Interviewer: The target is a DUF5318 domain-containing protein, with this sequence: MKLGLNAAIIGTSAGVDYRLAREATLQAWRGGELSREQVCDAQRELQRNAEFCGSETSRPCPVCERVDLVEVTYVFGPWLPKHGRCVTTAKEMARLAERKSASQGYVVEVCNECGWNHLTRSRAIGG

The starting minibinder is: NLLEGEAGDLLSTVELRERRGYKADPDSPLFIIFRLASRKALILENRIEKGKFSPEELEAAKRALEIYKRAFEAVERMYAAYVQ

Here is the predicted structure of the unmutated complex.
Amino acid sequence: MKLGLNAAIIGTSAGVDYRLAREATLQAWRGGELSREQVCDAQRELQRNAEFCGSETSRPCPVCERVDLVEVTYVFGPWLPKHGRCVTTAKEMARLAERKSASQGYVVEVCNECGWNHLTRSRAIGG
Amino acid sequence: NLLEGEAGDLLSTVELRERRGYKADPDSPLFIIFRLASRKALILENRIEKGKFSPEELEAAKRALEIYKRAFEAVERMYAAYVQ
């Protein structure tokens, strides 16, 4: 899959990995620096996008542990809406990856049960 | 530094939109990403205040926080333009 190949390449060249920031947020919640409401604050539109357009994962929610997380990908770039676009299919991703102009993708994990949400990674797509 | 990279990624995305005259719709993907980033900046600020960084890491953390603040100011200006 062109998207899969590009994702592997992009993860080493233009991507940002948010795993350390994610763990710091969870540690802050577990240590009482952040309340549950502060970390389970997924916006309504994010939850809607996760429900209708999200990609399922096998990773349980780190806060409620009741359901697996869903990932939503938002893409920004030339010839895309200024406010960004929620991209959910491998076909759409493959088309973006084939473009001459690079786009910036952000992957967000979200729990539709409790509202936990966090960036997982960002990466360049295409170019 | 990783913290500066994260903040810089956001700043460049936001600055391009502001330069192009985008008015920040609070329901848009841009605002969703901005709100996630503001939580990170608050955590970063609190950890700086509580001395959670080694001396080696502290300067990078302060620079990252300044980058986040620049990004937030840009989004606030775009939001102000949206609500007019």

Every structure and outcome here is a computed prediction, with no binding measured.

In the first trial, how does the binder's I32->F variant compare with the starting design?

Designer: It is predicted to bind more weakly. Binder I32, in helix 2, nestles among target Q43, E45, L46 and Y74, and with phenylalanine no reliable binding arrangement emerges. The ring may be too bulky for that space.

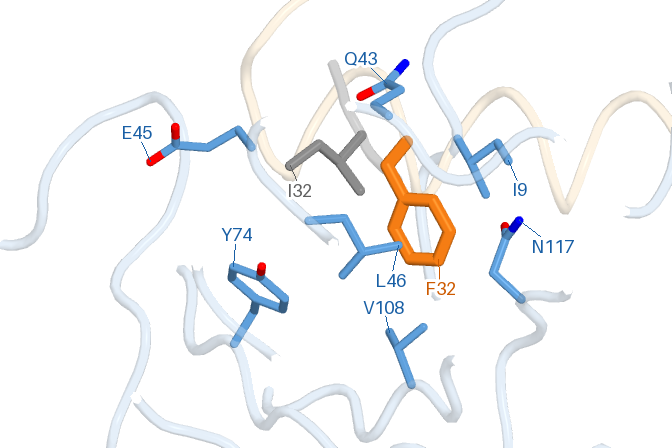
I32->F, with the old side chain gray, the new one orange, and target residues including Q43, E45, L46 and Y74 blue. Throughout, dashed lines are the polar contacts of just the one model drawn; the text counts only contacts that most of the models share.

Interviewer: Would you expect E6->D + P29->Y + K40->R to alter the complex's stability?

Designer: Yes, it is likely destabilised, so the starting design remains the parent sequence, the best so far. There, binder E6 lies against target V16 and Y18, P29 against target Y74, F76, H83 and G84, and K40 against target Y18. The variant cannot be placed with confidence. Tyrosine might crowd proline's niche, but any of the three could be responsible.

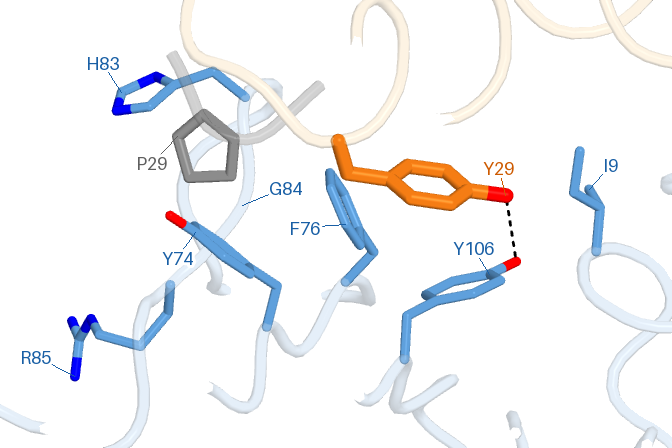
P29->Y beside target Y74, F76, H83 and G84.

Interviewer: Is the I32->V + K50->H variant a weaker or stronger partner?

Designer: Weaker, the prediction suggests, and its placement is uncertain. Valine offers less surface to the patch around target L46, while mostly neutral histidine is a poor replacement in binder K50's salt bridge to target E33. Either could matter.

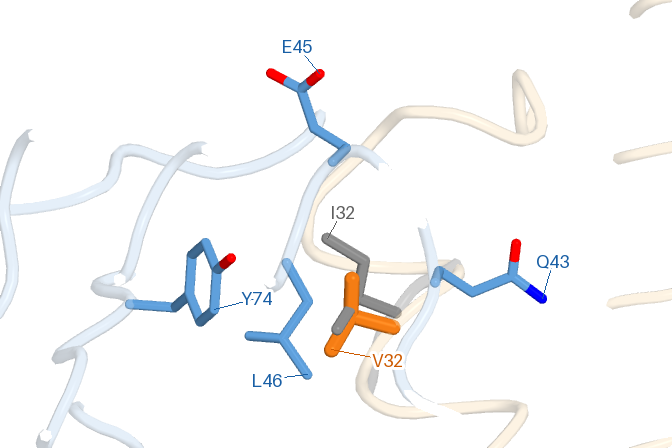
I32->V among target Q43, E45, L46 and Y74.

Interviewer: If the parent sequence acquires I32->V + R35->N + K50->Y, which way does binding move?

Designer: Downward in the model, with no dependable pose. Besides changing the same two positions, this shortens binder R35, which rests on target Q43. Every replacement of I32 so far accompanies a decline, though valine is never tested alone.

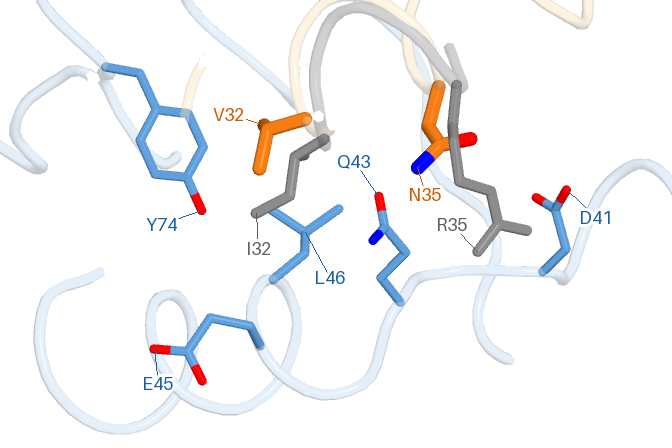
I32->V + R35->N laid onto the earlier design's pose, near target D41, Q43, L46 and Y74.

Interviewer: How does binding shift, if at all, with L36->R?

Designer: Predicted binding shifts downward. Binder L36, in helix 2, sits against target V108, N117, H118 and L119, and the variant finds no convincing fit. Burying a long, charged side chain in this partly hydrophobic pocket is probably costly.

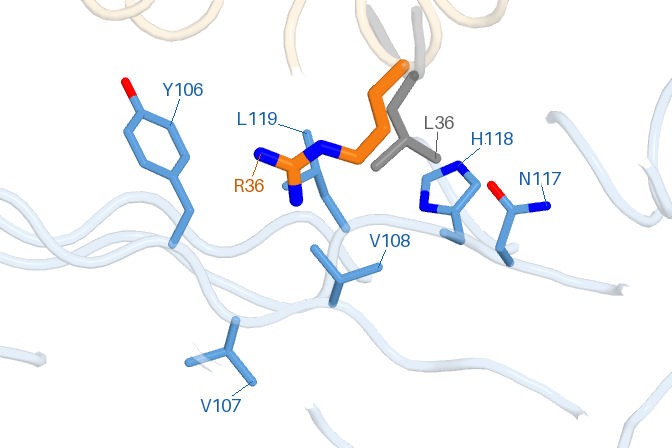
L36->R laid onto the earlier design's pose, near target V108, N117, H118 and L119.

Interviewer: Which word suits binding with E6->F + I43->V: stronger or weaker?

Designer: Neither; it is computed to be about equal, and the pair is not kept. At binder position 6, phenylalanine retains target Y18 and trades V16 for Y106 and L119. Binder V43 keeps target T25 but loses L34. The gains and losses may cancel.

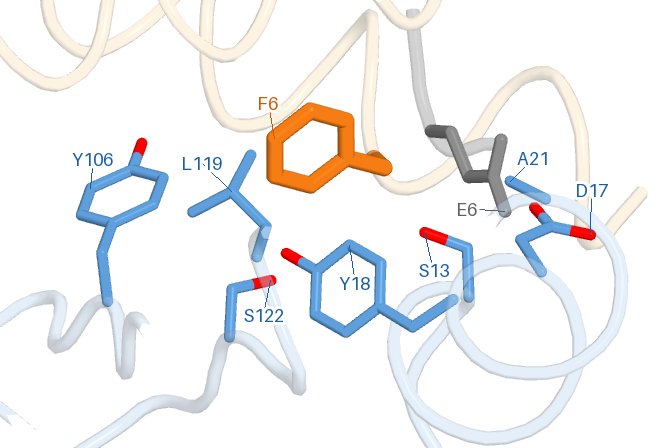
E6->F near target Y18, Y106 and L119.

Interviewer: Describe how Y22->N binds compared with the parent sequence.

Designer: More weakly, by prediction. Binder Y22 reaches from a loop to target K82 and H83, and with asparagine the docking becomes uncertain. A small amide presumably cannot replace the ring's broad surface in this arrangement.

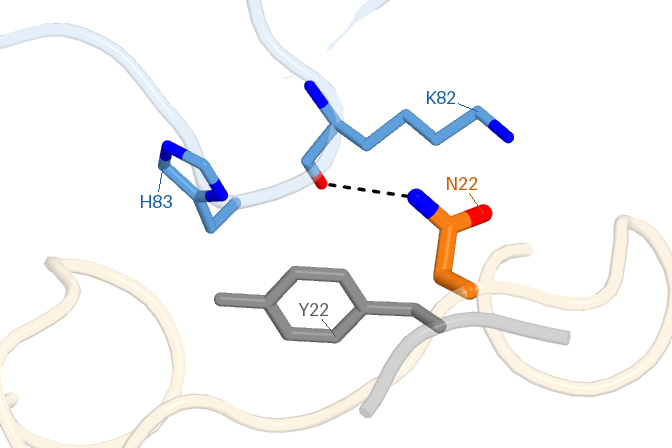
Y22->N beside target K82 and H83.

Interviewer: Would you expect E15->A + F31->W to alter the complex's stability?

Designer: Yes, it is predicted to be greatly stabilised, and this becomes the parent sequence. Binder position 15, in helix 1, makes no lasting target contact, and position 31, in helix 2, only grazes target Q43 with either ring. The binder shifts, however: its K40, L44 and R47 gain contact with target H118, L20 and A24, respectively. In helix 1, E6 leaves target Y18, while T13's hydrogen bond and D9's backbone hydrogen bond to target Y106 disappear. Local contacts do not explain the shift, and neither substitution can be credited alone.

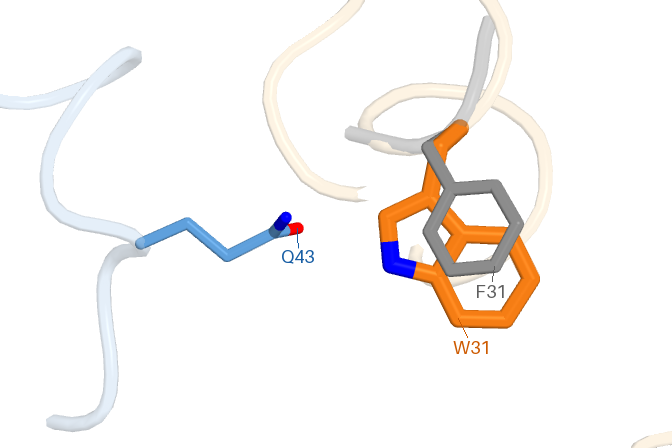
F31->W beside target Q43.

Interviewer: Is the A60->M variant a weaker or stronger partner?

Designer: Apparently neither, in the model, so it is not retained. Binder A60, in helix 3, skims target L20. Methionine also brushes target I10, probably too lightly to matter.

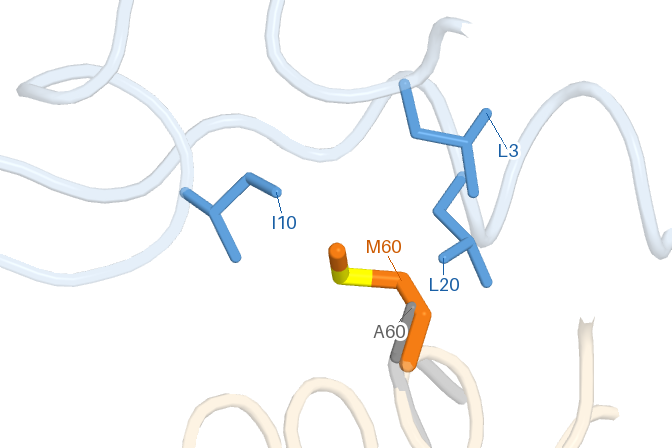
A60->M near target L3, I10 and L20.

Interviewer: Suppose the parent sequence acquires L30->S. Where does binding go?

Designer: Sharply downward, according to the prediction, with no trustworthy pose. Binder L30 leans on target F76 and H83 and shares a backbone-to-backbone hydrogen bond with H83. Serine could still make that bond, so lost nonpolar packing is the likelier cause.

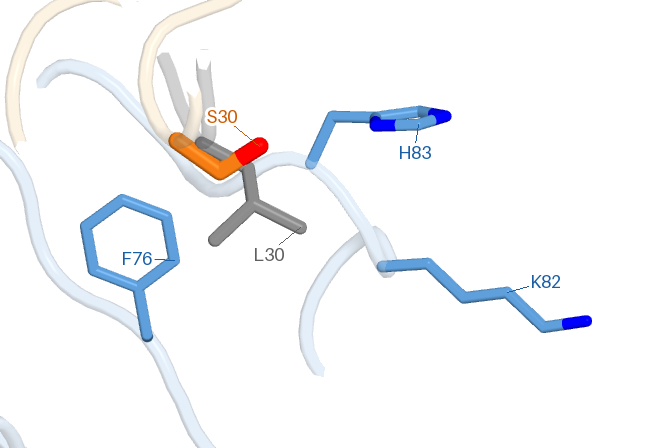
L30->S near target F76, K82 and H83.

Interviewer: Can you tell me whether binding shifts with K40->A?

Designer: It is expected to shift upward, and the substitution joins the parent sequence. Binder K40 touches target H118, whereas alanine settles against target Y18. Along helix 2, R35 gains a hydrogen bond to target Q43, L36 meets target H118 and I43 meets target A24, although R47 loses target A24 and Q27. A small, uncharged side chain may let the helix seat better.

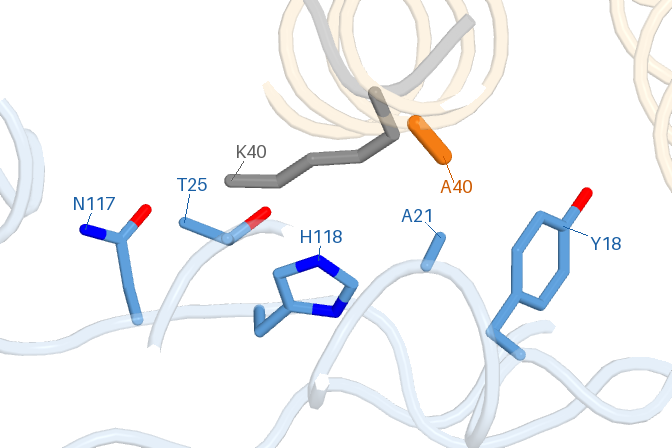
K40->A among target Y18, A21, T25, N117 and H118.

Interviewer: Stronger or weaker: which fits L3->I + A7->G + A81->G?

Designer: Neither; predicted binding is about equal, and none is carried forward. Binder position 3 goes from grazing target E33 to resting on target L34, position 7 still has no stable contact, and G81 just brushes target K82. Binder F53 also meets target L3. These changes appear peripheral.

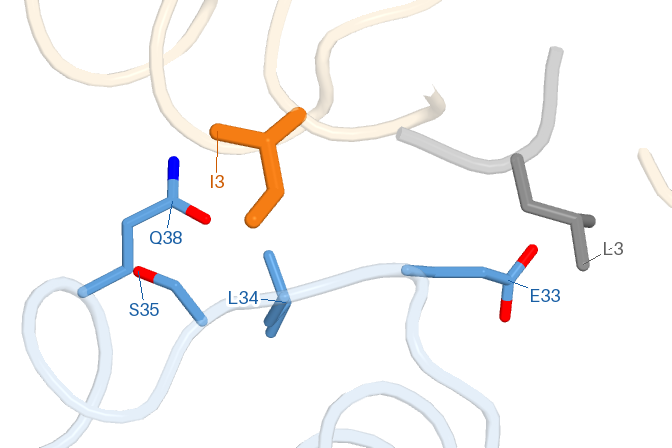
L3->I near target E33, L34, S35 and Q38, with the old binder laid onto the new pose.

Interviewer: How does L3->R bind compared with the parent sequence?

Designer: Much as the parent does, in the model, so leucine stays. Binder L3 only skims target E33, and arginine, despite its complementary charge, forms no lasting contact.

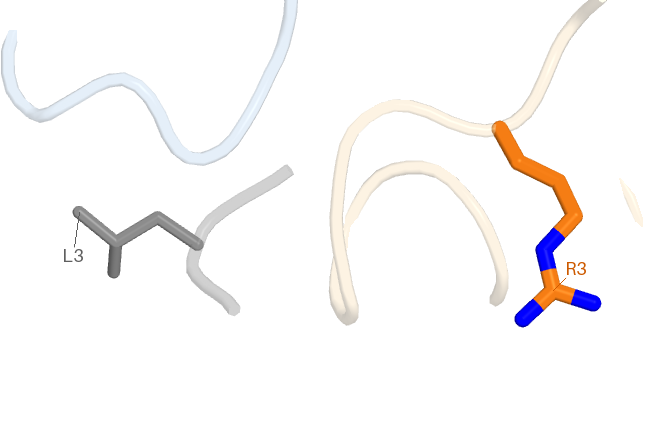
L3->R, with the old binder laid onto the new pose and no target residue close enough to draw.

Interviewer: Would you expect A81->Y to alter the complex's stability?

Designer: No, computed stability stays about the same, and the parent sequence stands. Unlike alanine, tyrosine reaches from helix 3 to target K82. Binder E4 also meets target Q38, and binder I67 meets target I10, but the extra contacts bring no evident benefit.

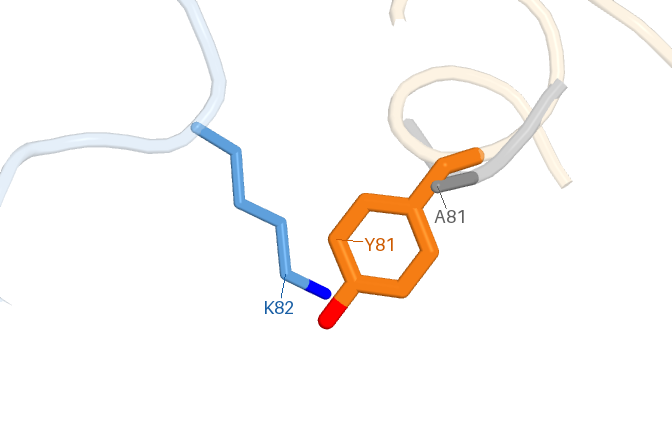
A81->Y beside target K82.

Interviewer: Does P29->L + F53->W make a weaker or stronger partner?

Designer: Weaker, as modelled. At binder position 29, leucine keeps target Y74 but exchanges H83 and G84 for F76 and Y106. Binder loop residue F53 touches target M1 and L20, whereas tryptophan finds no steady partner. The pose moves, separating binder L30, L44 and R47 from target H83, L20 and A28, respectively. Either larger side chain might unseat helix 2.

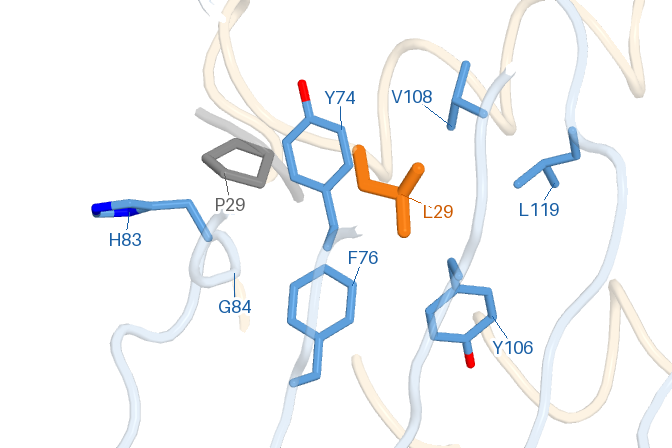
P29->L near target Y74, F76, H83, G84 and Y106.

Interviewer: If the parent sequence takes on Y22->H + L30->P + I43->V, which way does binding move?

Designer: Upward, the prediction says, and all three are carried forward. Binder position 22 now has no consistent target contact with either residue, which may be why it tolerates change. Binder V43 covers target A24 and T25, as isoleucine does. Proline at 30, lacking an amide hydrogen, loses the backbone bond yet still presses on target F76 and H83. Taken with the serine result, this suggests nonpolar packing matters more than that bond.

Binder P29 trades target H83 and G84 for F76, binder R47 regains target A24 and Q27, and binder I32 loses target Y74. Proline may steady the start of helix 2, but its contribution is not isolated.

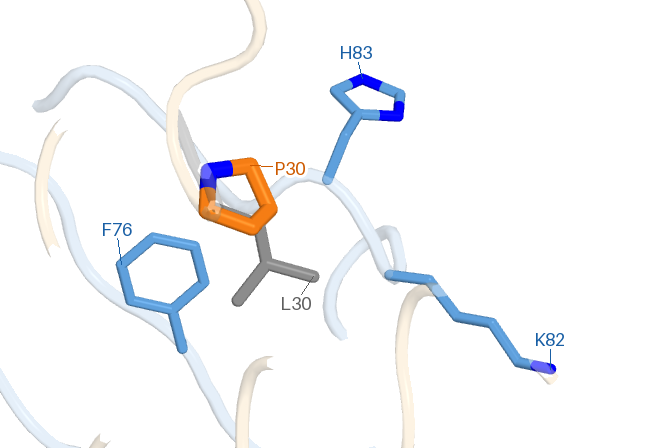
L30->P near target F76, K82 and H83.

Interviewer: How does binding shift, if at all, with D27->E + P29->R + A71->M?

Designer: Modelled binding shifts downward, so these are dropped. Binder D27 only grazes target Q43, R44 and E45, while glutamate lies against the first two and hydrogen-bonds to the backbone of the last two. Binder R29 keeps target Y74 and F76, adding a salt bridge to target E45 and hydrogen bonds to target N49 and the G84 backbone. Binder position 71 goes from brushing target V16 and Y18 to resting on V16.

Elsewhere, binder L10 gains target L34, binder R47 loses target A28, and binder K50 replaces K52 in pairing with target E33. The contacts do not explain the decline, though stripping water from the new polar groups may cost more than their bonds return.

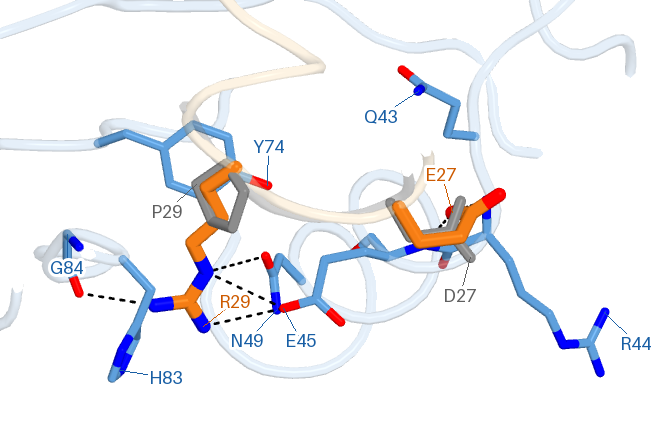
D27->E + P29->R near target Q43, R44, E45, N49, Y74 and G84.

Interviewer: Which design comes out best overall?

Designer: The one carrying E15->A + Y22->H + L30->P + F31->W + K40->A + I43->V, predicted to bind far better than the start, with a confidently modelled interface: NLLEGEAGDLLSTVALRERRGHKADPDSPPWIIFRLASRAALVLENRIEKGKFSPEELEAAKRALEIYKRAFEAVERMYAAYVQ

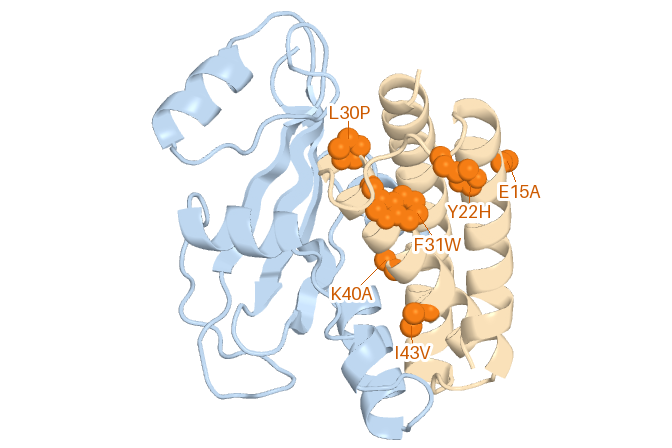
The whole final complex, with the target pale blue, the binder pale orange, and side chains that differ from the start as orange spheres.

Interviewer: What does this target want from a binder?

Designer: The predictions favor a helix 2 with compact, nonpolar side chains. Binder P29, P30 and I33 cover the target's aromatic patch of Y74, F76, H83 and Y106. Binder I32 fits beside target L46, and binder L36 against target V108 and L119. Small A40 suits target Y18, and V43 suffices at target A24 and T25.

Positive charges flank this core: binder R35 and R39 pair with target D41, and binder R47 and K52 with target E33. Helix 3 adds hydrophobic and aromatic cover, with I67 and Y68 around target V16, M78 on target F76, and Y82 on target K82 and H83.

The predictions also favor keeping binder A15 and W31 together, despite their scant contact. They disfavor a ring at binder position 32, arginine at 36 and serine at 30, and larger residues at 29 appear only in combinations that fare worse. Extra contacts at peripheral positions 3, 60 and 81 bring no predicted gain.